A tyrosine sits on a helix at the edge of this site on OmpR, a transcriptional regulator from Pseudomonadota, with a stretch of nonpolar surface and an exposed strand nearby. The binder is a nanobody, numbered sequentially here rather than by an antibody scheme. Every structure and every effect on binding below is computed, not measured.

Target: MITLGGSDYRTLQALVMHPHRPLSRDFLLDCAFGRHGAANDRAIDVCISRLRAHLDTRARPSPLIRTVRNEGYMLAADVVSVSV

Starting nanobody: QVQLQESGGGLVQPGGSLRLSCAASGLTFSSYDMGWFRQAPGKEREFVAMISRGGGITDYADSVKGRFTISRDNGKNTVYLQMDSLKPEDTAVYYCAANNILIDGYVVRGLFDSWGQGTQVTVSS

Predicted complex (target, then binder):
């Protein structure tokens, strides 16, 4: 079982809530850190890099998190929501 | 260290049934979403079924809906795949899988990355 840090968890959670849909870096920054349009875009790239280190294995045919040129990042996986 | 061991594979005629079992150790079983995948010769491994950690949510590949049933027994640390109305195209090595990352409120097919050794299922007359 892998435990994610708070910003990494919130980044992955945002991607999981919108599977197969590109999410902008600004949207992800807001989800992960609670700031809208604020400066350090590198923070989300670092979160994505750490997530990829946990999630991308040689057993998978393609990366789970994809970079979508000029749009941001996307979870390339099917998701099932669990009812409350 | 998570350890998964499949059993119950074998040779069966079309229209027959098999029940696969996967015994889990080295983990708190009730905290893991569990799944079954399969790989036919010359093909990529594909999703078959999954069951949430509480057992209340299941999902299936379209090709097996209505024929396969996934279940779990948290008291025995075991997940099952009941396979009915088997077809030659179900021939594959079947792998048990567990996820390593949990997202509250969701089960993600791509997060299964702990795997068993596989059990062969062959459907042939």
């Amino acid at each position: 079982m892998i435990t994610l840090g708070g910003s990494d968890y919130r980044t992955l959670q945002a991607l999981v809530m919108h599977p197969h849909r590109p999410l902008s870096r600004d949207f992800l920054l807001d989800c992960a850190f609670g700031r809208h349009g604020a400066a350090n875009d590198r923070a989300i790239d670092v979160c994505i890099s750490r997530l990829r280190a946990h999630l991308d294995t040689r057993a998978r045919p393609s990366p789970l998190i994809r970079t979508v040129r000029n749009e941001g990042y996307m979870l390339a996986a099917d998701v099932v929501s669990v009812s409350v | 260290q998570v350890q998964l061991q499949e059993s119950g594979g074998g040779l069966v005629q079309p229209g027959g049934s098999l029940r696969l079992s996967c015994a889990a150790s080295g983990l708190t079983f009730s905290s893991y979403d569990m799944g079954w995948f399969r790989q036919a010769p010359g093909k990529e491994r594909e999703f078959v079924a999954m069951i949430s950690r509480g057992g209340g949510i299941t999902d299936y590949a379209d090709s097996v809906k209505g024929r396969f049933t996934i279940s779990r027994d948290n008291g025995k640390n075991t997940v099952y795949l009941q396979m009915d109305s088997l077809k030659p195209e179900d021939t594959a090595v079947y792998y048990c899988a567990a996820n390593n990352i949990l997202i509250d409120g969701y089960v993600v097919r791509g997060l299964f990355d702990s795997w068993g050794q596989g059990t062969q299922v062959t459907v042939s007359s």

CDR3 makes most of the starting contacts. Its G105, V107 and R109 pair backbone to backbone with the target's V82, V80 and D78, while its I103 rests against the helix carrying that tyrosine, Y9. Each candidate is built on the best design so far, the incumbent, and substitutions always refer to the nanobody.

Predicted affinity after I57T/L102Y stands above that of the starting design. In CDR2, T57 touches the target's V82 as isoleucine did, and in CDR3, Y102 takes over leucine's contact with the target's M1. Unchanged partners explain neither the gain nor which substitution supplies it. Both are carried forward.

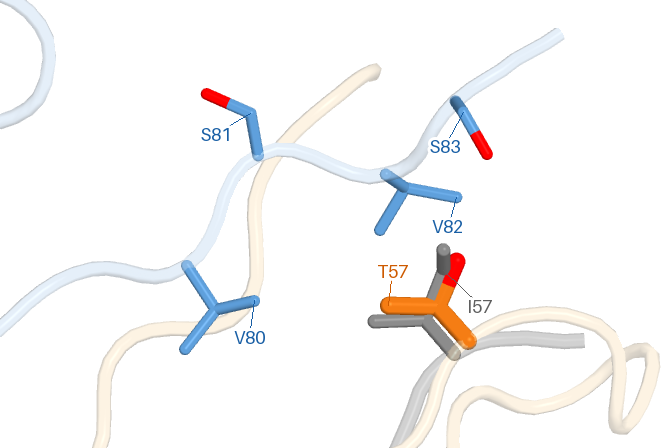
I57T beside target V80, S81, V82 and S83, with the old side chain gray, the new one orange and target residues blue. Throughout, dashed lines are the polar contacts of just the one model drawn; some don't hold up in repeat predictions, and the text doesn't count them.

For I101D/Y106H, the computed verdict is strongly detrimental. The complex can no longer be placed with confidence. In the incumbent, I101 lies against the target's I2, L4 and L55, and Y106 covers its V16, M17, V79 and S81. Making both more polar plausibly weakens two largely hydrophobic contacts at once.

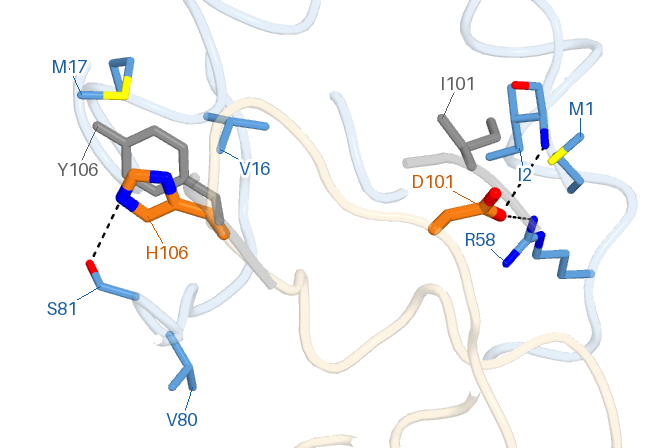
I101D/Y106H with target M1, I2, V16, M17, V80 and S81.

Computed against the incumbent, I101D alone is negative for binding. The aspartate forms a salt bridge with the target's R60 but gives up the hydrophobic packing. The nanobody's Y32 also loses the target's M1, and N100 loses its backbone hydrogen bond to the target's I2. The new charge pair apparently cannot pay for that. Since this drop is smaller than the previous one, Y106H probably did harm too.

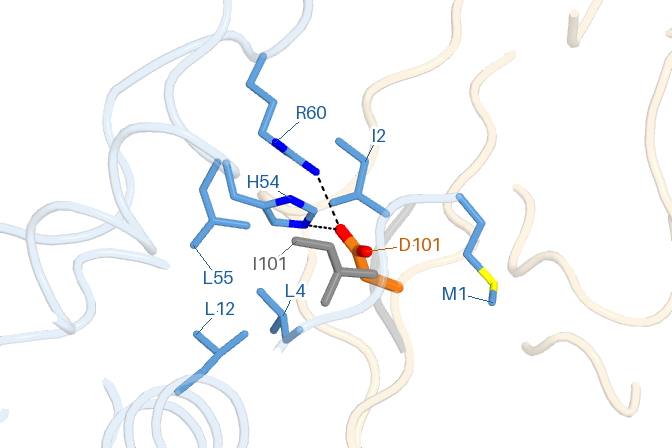
I101D with target I2, L4, L55 and R60.

The V107E/R109G change sharply decreases the nanobody's predicted affinity. No reliable binding geometry emerges. Both positions belong to the strand pairing, where V107 also leans on the target's V82 and R109 makes a salt bridge with its D78. Removing that positive charge and replacing a strand-friendly valine could each contribute.

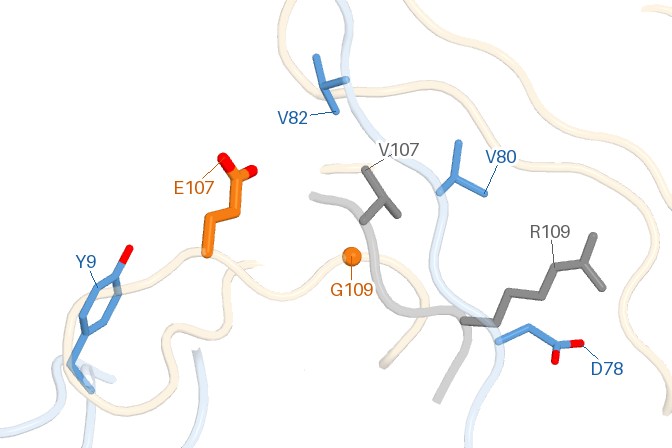
V107E/R109G laid onto the incumbent's pose, with target D78, V80 and V82.

V107G by itself is predicted to make a much worse binder. Again the model settles on no convincing complex. Glycine could still hydrogen-bond to the backbone of the target's V80, so the likely problem is the missing side chain. Branched valine favors an extended backbone and reaches the target's V82, and neither glycine nor glutamate imitates it well.

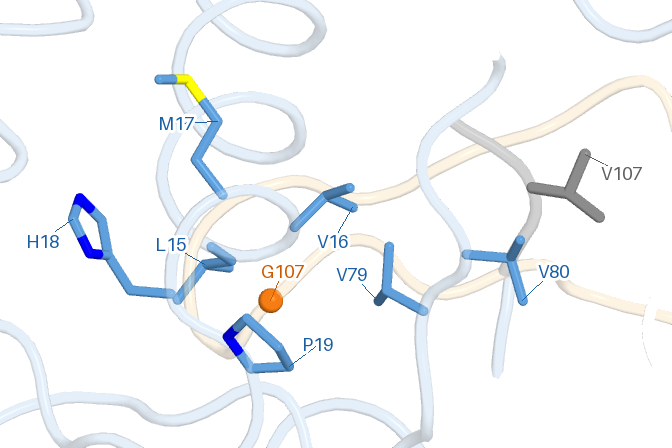
V107G laid onto the incumbent's pose, near target V16, M17, V79 and V80.

With I103S/L111W in place, the nanobody underperforms the incumbent in the prediction. I103 packed against the target's Y9, L12, Q13 and V16, whereas serine holds no lasting contact. L111 only grazed the target, and tryptophan now reaches its L12, V16, L55, L64 and L75. The lost helix contact may outweigh that extra packing, though this pair cannot separate the effects.

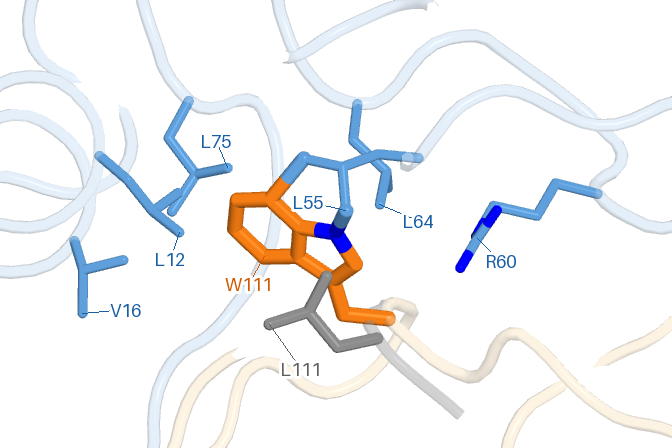
L111W with target L12, V16, L55, L64 and L75.

Modelled affinity after D59W/D104T falls below the incumbent's. In CDR2, W59 extends the old contact with the target's V80 to V82. In CDR3, T104 keeps the backbone hydrogen bond to the target's Y9 and adds another bond to it. The nanobody's I101 does slip off the target's L4, but the contacts offer no clear explanation. Added contact is no guarantee of improvement.

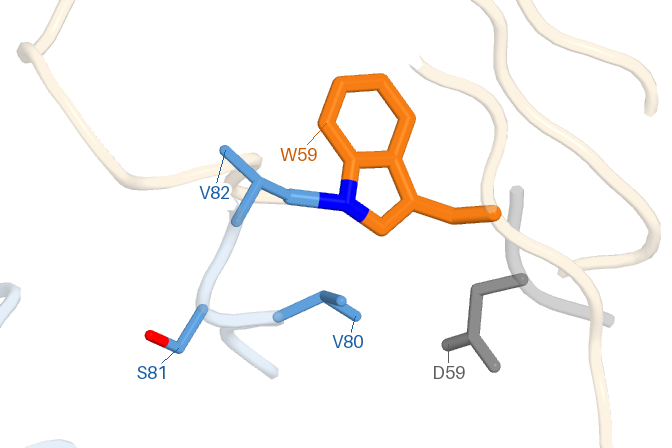
D59W with target V80, S81 and V82.

The computed verdict on R53Y is detrimental. This CDR2 arginine just brushed the target's M1, and tyrosine finds no stable partner. Elsewhere, N100 stops packing on the target's I2 and I103 loses its Q13, which suggests an indirect effect on how CDR3 sits.

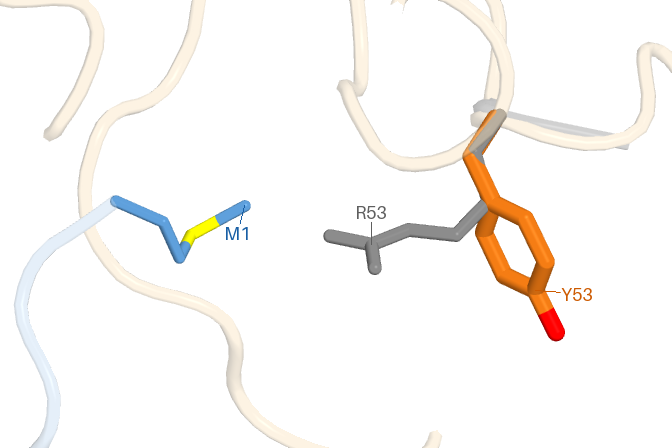
R53Y near target M1.

Set against the incumbent, G110E computes as positive for binding. Glutamate keeps glycine's backbone hydrogen bond to the target's R60, adds packing against its L64 and A77, and hydrogen-bonds to the backbone of its D78. The nanobody's T57 also gains a hydrogen bond to the target's S83. These additions seem to outweigh having a negative charge close to D78, and G110E joins the incumbent.

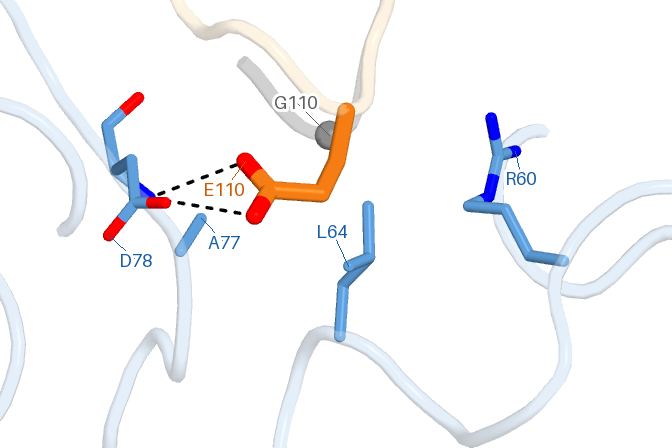
G110E with target R60, L64, A77 and D78.

The G55R/L111F change increases predicted affinity. In CDR2, R55 lies along the target's S83 and V84, where glycine made no consistent contact. F111 turns leucine's glancing touch into packing against the target's L12, V16, L55 and L64, a nonpolar patch well suited to an aromatic ring. The nanobody's T57 loses its bond to the target's S83, and D113 loses a salt bridge with the target's R60. Either substitution could account for the net gain, and both are kept.

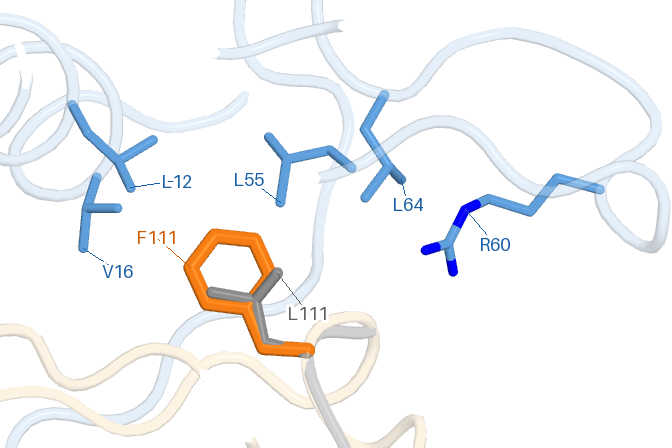
L111F with target L12, V16, L55, R60 and L64.

S31W/Y102V is probably a neutral change, going by the prediction. In CDR1, W31 only skims the target's M1, as serine did. V102 packs against M1, where tyrosine had slight contact with M1 and Y9. These small differences at the rim seem to matter little, and the incumbent stays.

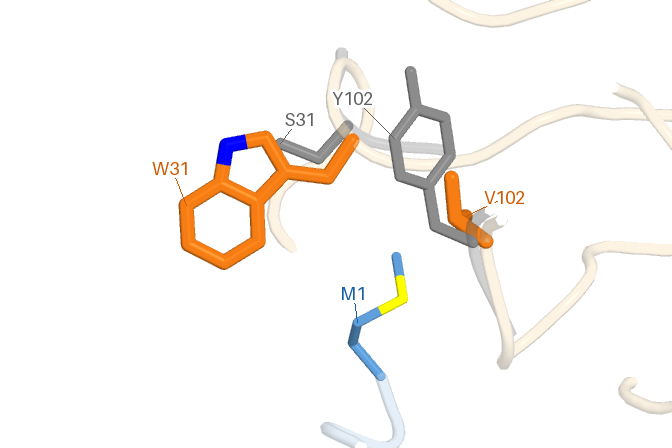
S31W/Y102V around target M1.

With G54N/Y102V in place, the nanobody roughly matches the incumbent's predicted affinity. N54 in CDR2 grazes the target's V84, with which glycine had no steady contact, and V102 again meets the target's M1. Neither is adopted, and position 102 appears not to need an aromatic ring.

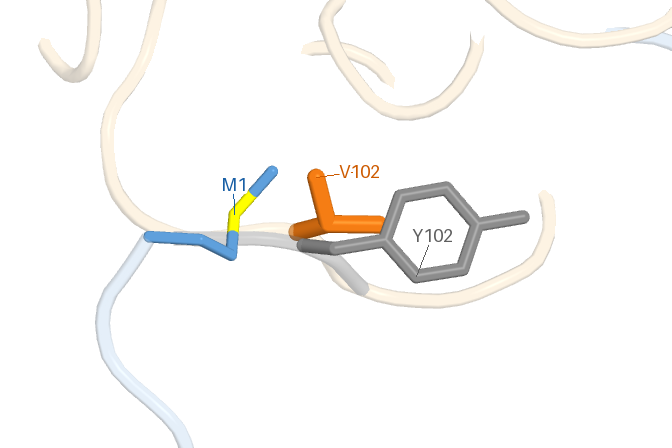
Y102V beside target M1.

Predicted affinity after S31W alone stands about level with the incumbent's. The much larger side chain still hardly reaches the target's M1. This also makes it unlikely that S31W was masking a real effect of Y102V earlier.

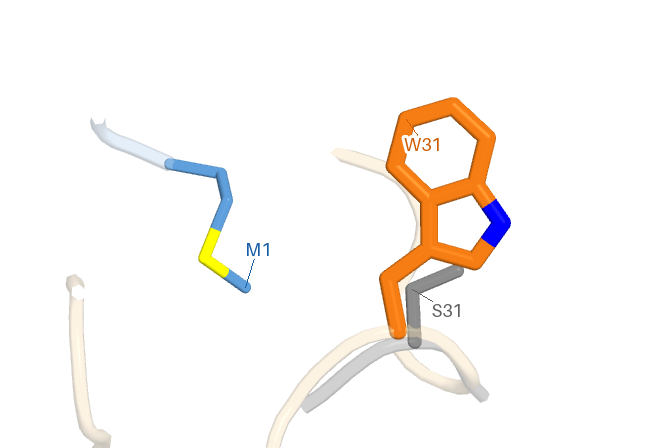
S31W beside target M1.

For Y32N/I101R, the computed verdict is heavily detrimental. Y32 in CDR1 packed against the target's M1 and hydrogen-bonded to its backbone, while I101 contacted its I2 and L55. Neither replacement keeps a steady hold. Together with I101D, this suggests that position 101 suits neither charge, although Y32N may share the blame here.

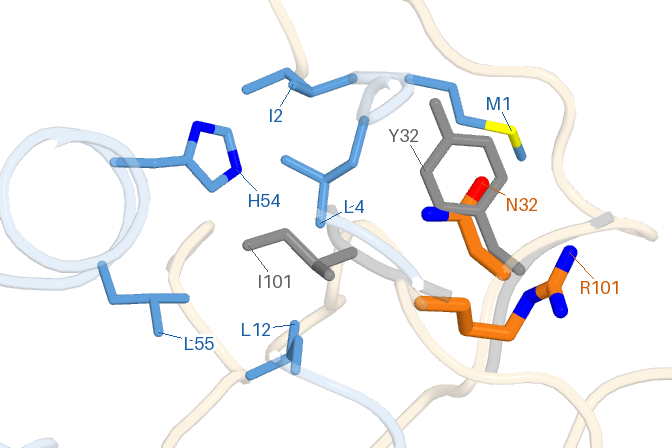
Y32N/I101R with target M1, I2, L4 and L55.

Computed against the incumbent, D104G is essentially flat for binding. The hydrogen bond to the target's Y9 comes from the nanobody's backbone, and glycine preserves it. The aspartate side chain looks dispensable, but removing it brings no advantage, so D104 stays.

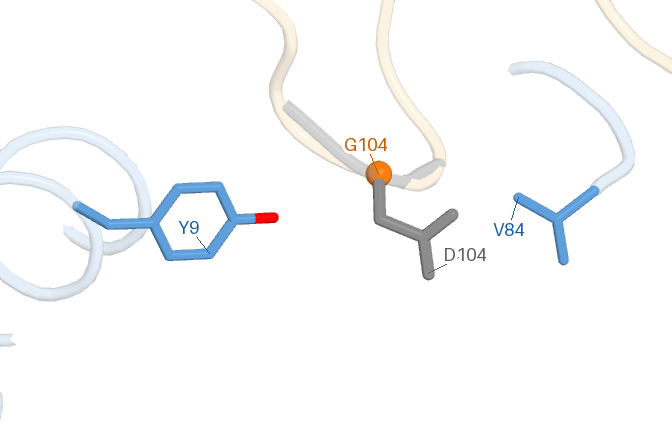
D104G with target Y9 and V84.

The S31W/G54N change leaves predicted affinity about where it was. W31 remains at the fringe of the target's M1, and N54 now packs against its terminal V84. That peripheral contact appears to add little, and neither substitution is kept.

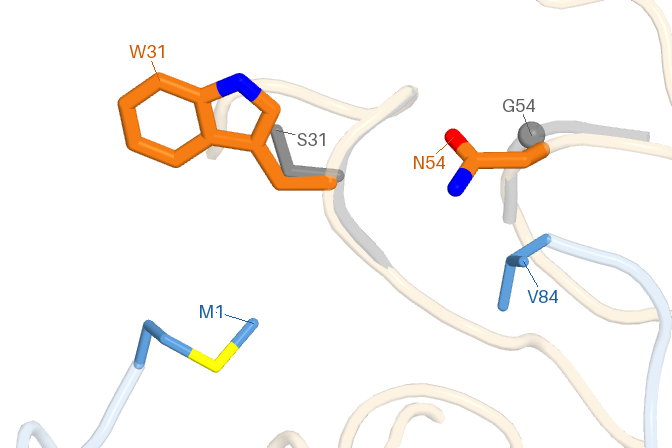
S31W/G54N with target M1 and V84.

The best design overall carries G55R/I57T/L102Y/G110E/L111F. It is predicted to bind far better than the start, with a confidently modelled interface.

Final nanobody: QVQLQESGGGLVQPGGSLRLSCAASGLTFSSYDMGWFRQAPGKEREFVAMISRGRGTTDYADSVKGRFTISRDNGKNTVYLQMDSLKPEDTAVYYCAANNIYIDGYVVREFFDSWGQGTQVTVSS

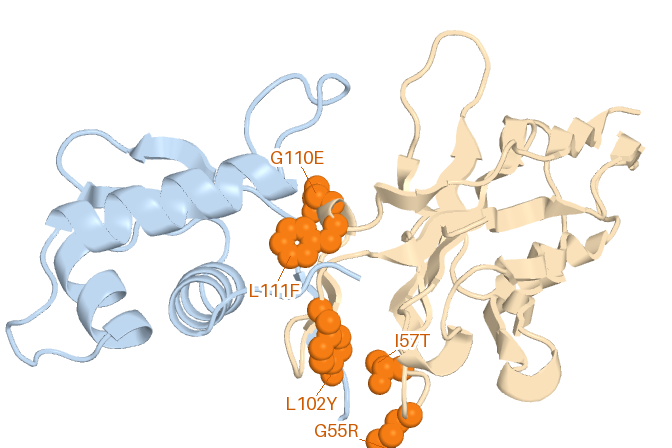
The whole final complex, with the target pale blue, the nanobody pale orange and side chains that differ from the start as orange spheres.

The predictions favor a CDR3 that pairs with the target's strand from D78 to V82 and presents hydrophobic side chains to the neighboring helices. The clearest single-position evidence supports valine at nanobody position 107, a nonpolar residue such as isoleucine at 101, and glutamate over glycine at 110. Arginine also does better than tyrosine at 53, despite little direct contact.

Evidence from paired substitutions supports keeping the nanobody's I103 against the target's Y9 helix, Y106 over its V16 and M17, R109 opposite its D78, and Y32 at its M1. It also favors F111 in the target's L12, V16, L55 and L64 patch, with R55 and T57 along the target's tail. Nanobody positions 31, 54 and 102 tolerate the substitutions tried, and 104 tolerates glycine. The predictions weigh against charge at 101, glycine within the pairing strand at 107, and trading established hydrophobic contacts for small or polar side chains.